Student: The target is an LSM domain protein from the Terrabacteria group: MKLWTYVDKNVRVILKNGKEFNGRVSGYDDEVANDNGEDCIYLDVGMELLYEFRESEIKSIEVLD

The starting antibody Fv is: VH: QVQLVQSGAEVKKPGASVKVSCKASGYTFTNHNINWVRQATGQGLEWMGWINPGNGKTGYAQKFQGRVTMTRNTSISTAYMELSSLRSEDTAVYYCARATYTFDGELLDYWGQGTTVTVSS VL: QSVLTQPPSVSAAPGQKVTISCSGSSSNIGSNGVSWYQQLPGTAPKLLIYDNNERPSGIPDRFSGSKSGTSATLGITGLQTGDEADYYCGTSEGIGSPDFVFGGGTKLTVL

Co-folded model of the target and the binder:
Amino acid sequence: MKLWTYVDKNVRVILKNGKEFNGRVSGYDDEVANDNGEDCIYLDVGMELLYEFRESEIKSIEVLD
Amino acid sequence: QVQLVQSGAEVKKPGASVKVSCKASGYTFTNHNINWVRQATGQGLEWMGWINPGNGKTGYAQKFQGRVTMTRNTSISTAYMELSSLRSEDTAVYYCARATYTFDGELLDYWGQGTTVTVSS
Amino acid sequence: QSVLTQPPSVSAAPGQKVTISCSGSSSNIGSNGVSWYQQLPGTAPKLLIYDNNERPSGIPDRFSGSKSGTSATLGITGLQTGDEADYYCGTSEGIGSPDFVFGGGTKLTVL
């Protein structure tokens, strides 16, 4: 998944556990920025929450805008 | 590797202000909120508030509302906490900590080394 | 009083098991995942457990966590003298909130 391509887009993220989140992708970090060794995106859901989603947790990303 | 490095110890008089800095490295500074937590000698951890470095918005614990100001400078990846109208009860070690939000919860995954602030008359 | 209630101290002998409780409410532990922090004497806190039961890289599996209702528990097996520390639970206050709250802390003595 080319996670960096979603930065600044409004998306629906579907996790492998079936949970869904809607928000703006506020950022991206590659595997060296955390201790788990995975690329990740950060989702701003409008409550000052920057949810981290690791690539291995993500089933799909749908661009809404 | 993620690192938070704080400014050095401060000695202040009652009524003064203190500003503690927290320089982040090893990650994209705007992807994580920074939280401030203090600990008086022999006491527990006391949460003070958060800042979103991307937009500068903040949330403060009610106890500190009106005395604390959290800011940042994104060009040098540095967060700041300023506490005004200092009292002897404000003598504590002040920590910055990086917040990560998972779907299941909030965690403070990396901590600065702490900054000792002593308020003495 | 702390929003989250922990016993002030616990103790056990080397090699034994200990549990540390953390009691909250529906607005914090009941709605949000719990994290645990170890503070060795003279050091900054360190993340030990997150999302109730997940271990960060480098934390041995003798540390475990669980949650039931508005209560969380940290378990430590195979106690070592190096485990003497203060232990704090923490979680969000409010559903999906960036605000945070700690327990009062528990001093673990290994004797």

Tutor: All structures and binding outcomes here are computed, and none has experimental support.

Student: Numbering each chain sequentially, what's the binding outcome of heavy N31->W?

Tutor: A predicted reduction. Heavy N31, in CDR-H1, hydrogen-bonds to target D29 and the Y28 backbone and rests against Y42. Tryptophan probably cannot reproduce that small amide's bonds, though the variant has no reliable pose to check.

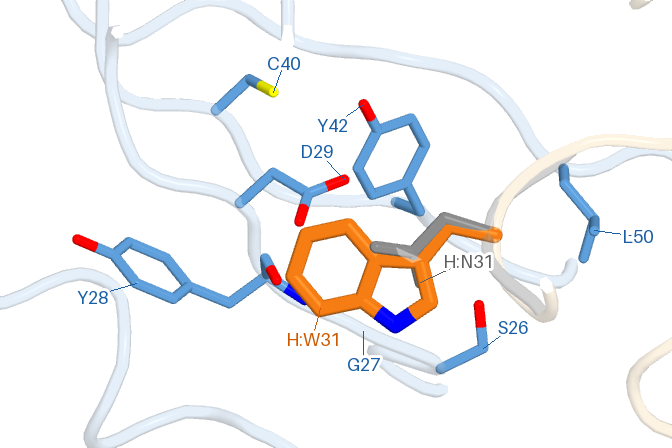
Heavy N31->W is overlaid on the earlier pose near target Y28, D29 and Y42, with the old side chain gray, the new one orange and target residues blue. Throughout, dashed lines are the polar contacts of just the one model drawn; the text follows the consensus of the predictions, so the two can differ.

Student: If the next step introduces heavy Y101->F, what happens to binding?

Tutor: Predicted binding decreases. Heavy Y101, in CDR-H3, lies against target L49, L50 and Y51 and pairs backbones with E52. Phenylalanine removes only the hydroxyl, but its placement is uncertain, and the contacts don't explain the loss.

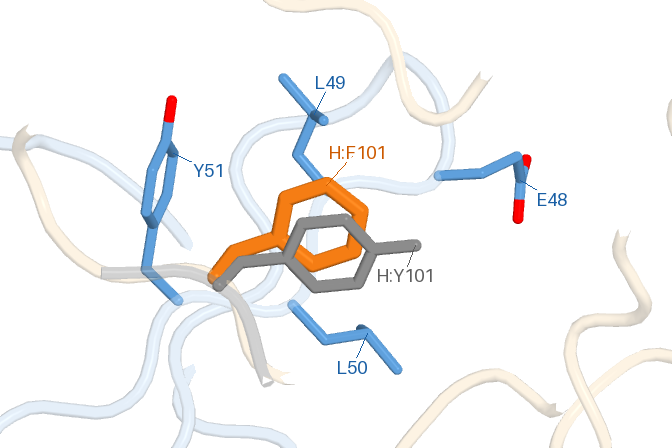
Heavy Y101->F is shown with target E48, L49, L50 and Y51.

Student: Is heavy N31->R bad news for binding?

Tutor: Yes, modelled binding suffers. Arginine could in principle pair with target D29, but no dependable pose emerges. As with tryptophan, it may be too large to replace asparagine's hydrogen bonds.

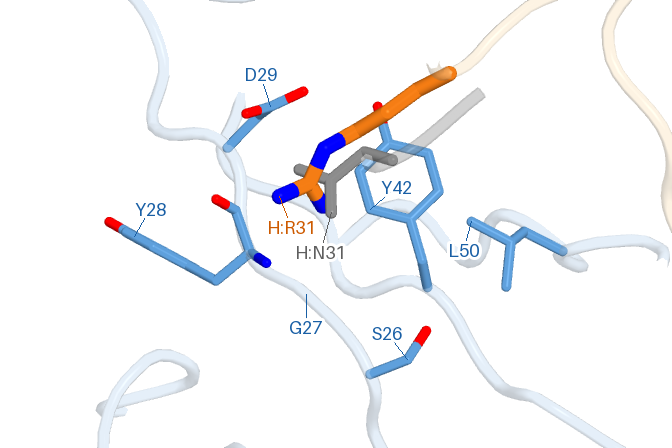
Heavy N31->R is shown with target Y28, D29 and Y42.

Student: Is a variant with heavy H32->Y, heavy F103->D and light G96->F expected to keep, gain or lose binding?

Tutor: Likely to keep it, so the baseline stands. Heavy Y32 retains histidine's contacts with target Y42 and adds E52, heavy D103 adds polar bonds to target N17 and K19, and light F96 meets target L49. However, heavy T28 and N31 each lose a hydrogen bond, so gains and losses may cancel.

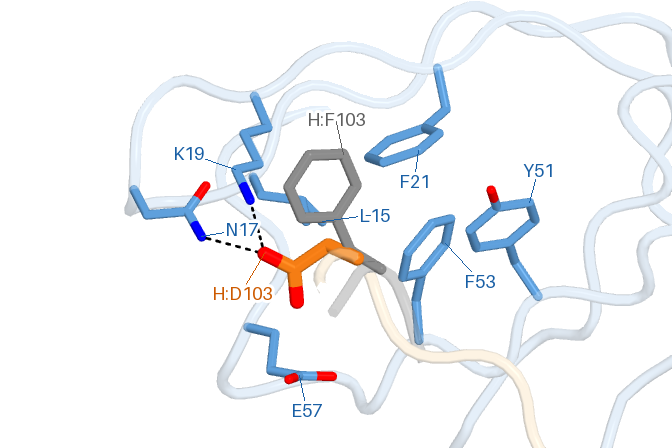
Heavy F103->D is shown with target N17, K19 and F21.

Student: What's the outcome of light G96->F alone?

Tutor: A large predicted improvement, and it becomes the baseline. Glycine in CDR-L3 only grazes target M47, L49 and Y51. Phenylalanine settles against L49, plausibly covering hydrophobic surface that glycine leaves open. Heavy N31 also gains contact with target G27.

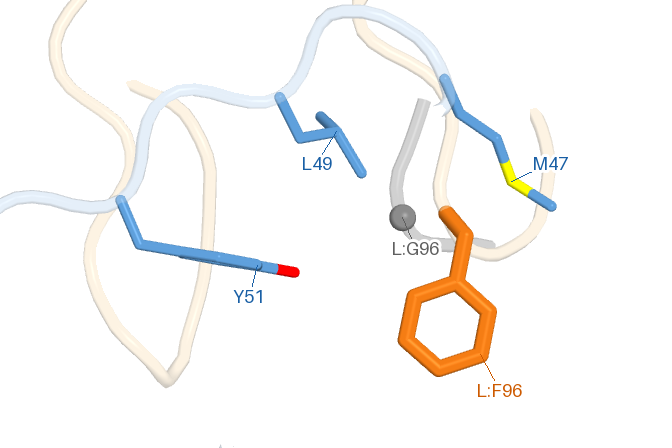
Light G96->F is shown with target M47, L49 and Y51.

Student: Suppose heavy T28->W goes in. What happens to binding?

Tutor: It decreases sharply in the prediction. Heavy T28, in CDR-H1, hydrogen-bonds to target D29 through both backbone and side chain. Tryptophan keeps both bonds and adds packing, so the contacts don't account for the drop.

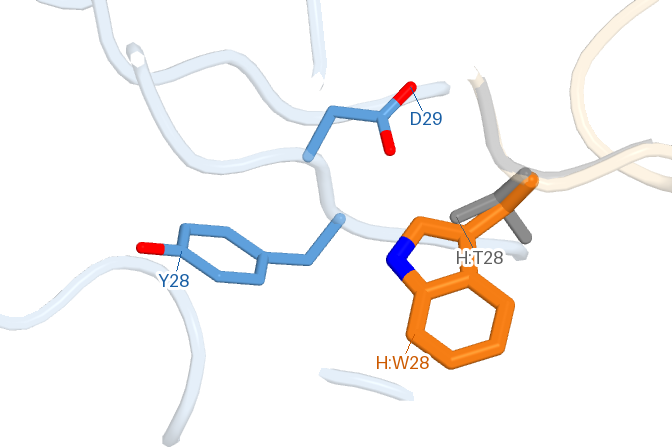
Heavy T28->W is shown with target Y28 and D29.

Student: Is heavy G26->S bad news?

Tutor: No, it's predicted to be neutral and isn't kept. This CDR-H1 glycine skims target A33, and serine only skims V32 and A33, probably too peripherally to matter.

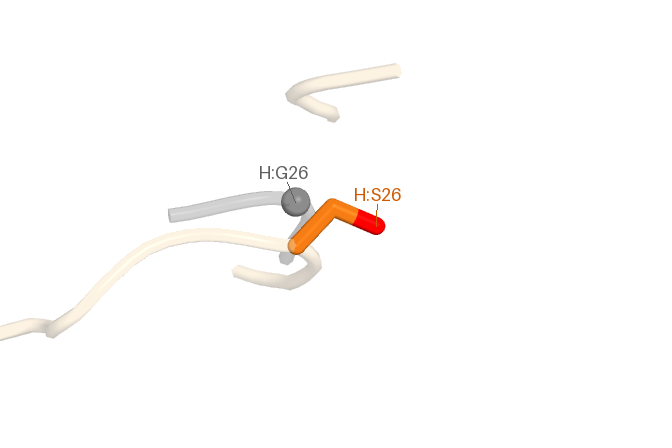
Heavy G26->S is shown with no target residue near enough to draw.

Student: Should heavy F103->D alone keep, gain or lose binding?

Tutor: It's expected to gain a great deal, and joins the baseline. Heavy F103, in CDR-H3, leans on target L15 and F21. Aspartate keeps those contacts, hydrogen-bonds to N17, and makes a salt bridge and a backbone hydrogen bond with K19. These apparently outweigh the like charge of nearby target E57. This design differs from the earlier triple variant only in lacking heavy H32->Y, suggesting that tyrosine offset the benefits there.

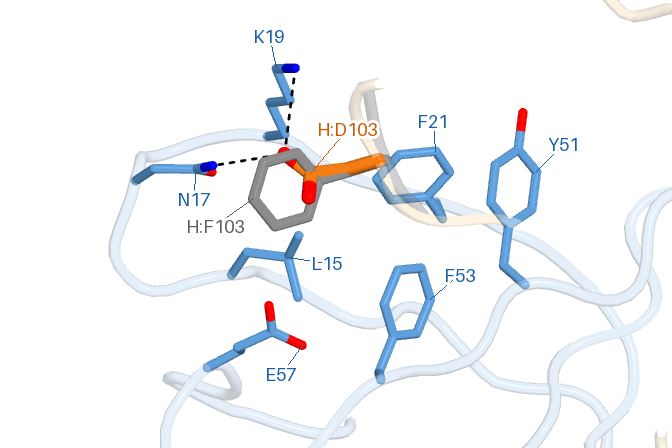
Heavy F103->D is shown with target L15, N17, K19, F21 and E57.

Student: What's the outcome of heavy N31->F, Y101->R and Y110->F together?

Tutor: A large predicted reduction. Heavy F31 packs against the target but lacks asparagine's hydrogen bonds. Heavy R101 gives up target L50 while hydrogen-bonding to Y51, and heavy F110 in CDR-H3 makes firmer contact with target D35. Elsewhere, bonds to target D29 and E48 disappear. The thinner polar network may be responsible, but no single mutation can be blamed.

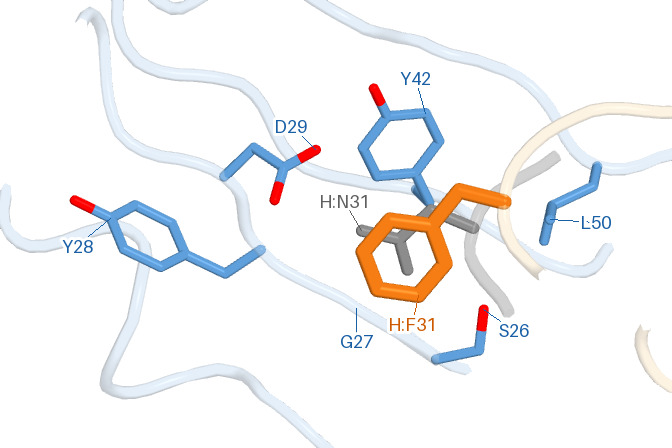
Heavy N31->F is shown with target G27, Y28, D29 and Y42.

Student: What happens if heavy Y101->F is introduced on the current baseline?

Tutor: Predicted binding stays put, as does the baseline. Phenylalanine preserves the packing along target L49 to Y51 and the backbone bond to E52. The hydroxyl looks dispensable here, although the same mutation hurt the starting design, so the background seems to matter.

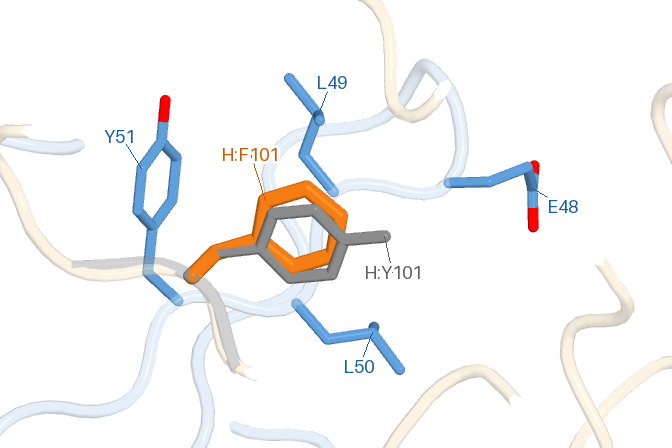
Heavy Y101->F is shown beside target L49, L50 and Y51.

Student: Is combining heavy Y101->F, heavy D104->R and light S92->Q bad news?

Tutor: No, good news: predicted binding rises, and all three carry forward. Heavy F101 keeps tyrosine's contacts, while heavy R104 trades a salt bridge with target K19 for a like charge beside it. In CDR-L3, light Q92 newly brushes target L49, light F96 loses L49, and light P98 gains target E48. These contacts don't clearly explain the gain, and neither R104 nor Q92 is tested alone.

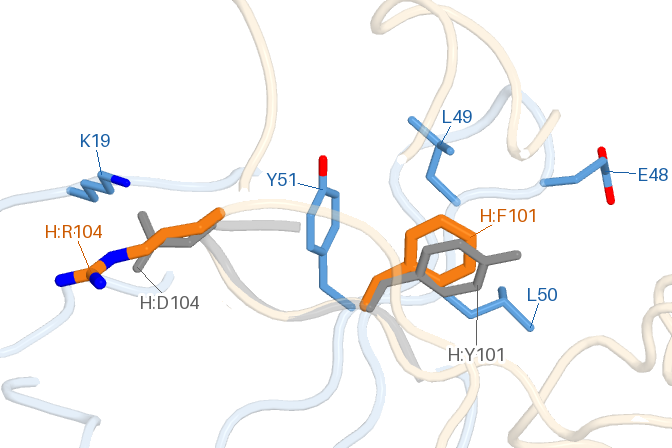
Heavy Y101->F and D104->R are shown with target K19 and E48 through Y51.

Student: Is light F96->Q expected to keep, gain or lose binding?

Tutor: Likely to keep it, leaving the baseline unchanged. Light F96 now rests on target M47, and glutamine does likewise, so an aromatic ring seems unnecessary in this background.

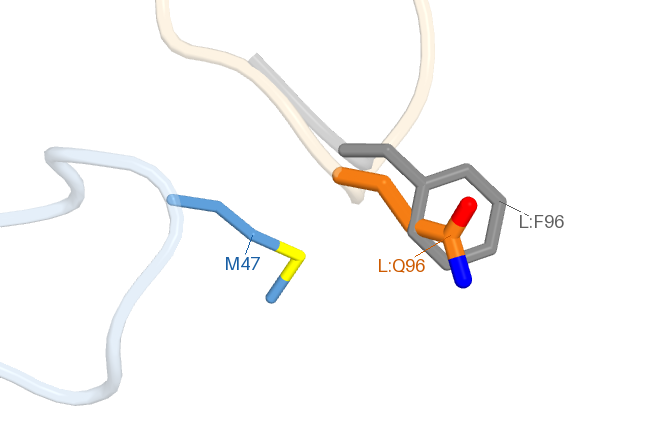
Light F96->Q is shown with target M47.

Student: What's the outcome of heavy W50->K?

Tutor: A large predicted reduction. Heavy W50, in CDR-H2, presses against target E48. Lysine offers a complementary charge but hardly reaches it, and heavy N52 and N55 lose their hydrogen bonds to E48, although bonds to the nearby target backbone appear. The broad ring may hold that glutamate in place for its polar partners.

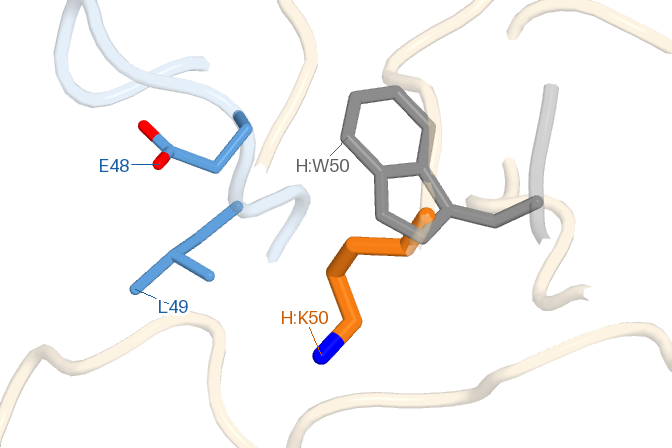
Heavy W50->K is shown with target E48 and L49.

Student: With light F96->W, what happens to binding?

Tutor: It's predicted to stay put, and phenylalanine remains. Tryptophan makes only glancing contact with target M47. Given the glycine and glutamine results, having a substantial side chain here may matter more than its identity.

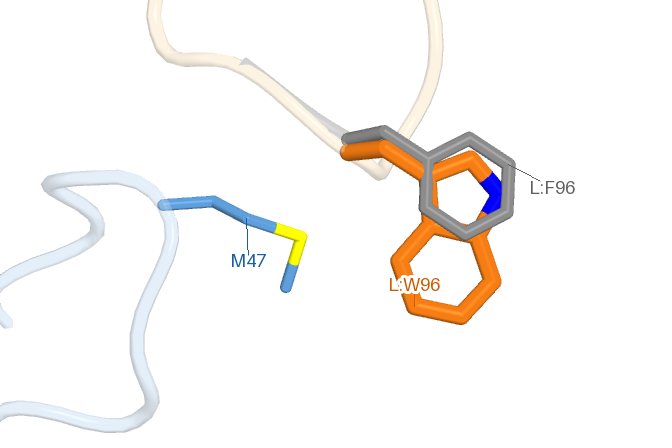
Light F96->W is shown with target M47.

Student: Are heavy H32->Y, heavy K57->H and light P98->N together bad news?

Tutor: Yes, predicted binding suffers badly. Heavy Y32 adds contacts with target E52, while heavy T100 loses its own. Heavy H57, in CDR-H2, replaces lysine's salt bridge to target E48 with a hydrogen bond. Light N98 swaps proline's packing against target E48 and L49 for bonds to the M47 and E48 backbone. Any of these could contribute.

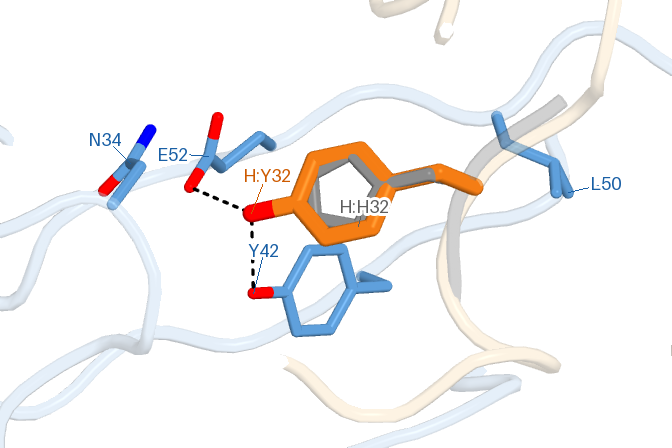
Heavy H32->Y is shown with target Y42 and E52.

Student: Which design comes out best overall?

Tutor: The one with heavy Y101->F, F103->D and D104->R plus light S92->Q and G96->F, predicted to bind far better than the start: VH: QVQLVQSGAEVKKPGASVKVSCKASGYTFTNHNINWVRQATGQGLEWMGWINPGNGKTGYAQKFQGRVTMTRNTSISTAYMELSSLRSEDTAVYYCARATFTDRGELLDYWGQGTTVTVSS VL: QSVLTQPPSVSAAPGQKVTISCSGSSSNIGSNGVSWYQQLPGTAPKLLIYDNNERPSGIPDRFSGSKSGTSATLGITGLQTGDEADYYCGTQEGIFSPDFVFGGGTKLTVL

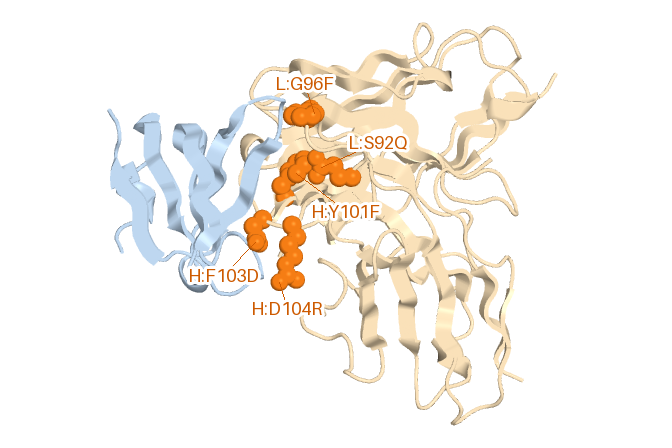
The final complex shows the target in pale blue and the binder in pale orange, with side chains that differ from the start as orange spheres.

Student: What does this target want from a binder?

Tutor: The predictions favor aspartate at heavy 103, facing target N17 and K19, and a substantial side chain at light 96, near target M47 and L49. The best design also lays an aromatic ring at heavy 101 along target L49 to Y51, and surrounds target E48 with heavy W50's ring, the amides of heavy N33, N52 and N55, heavy K57's positive charge and light P98.

Near target D29 and Y42, the predictions favor the compact polar heavy residues T28, N31 and H32. They argue against bulkier replacements there and against lysine at heavy 50, even where the change promises extra packing or an attractive charge.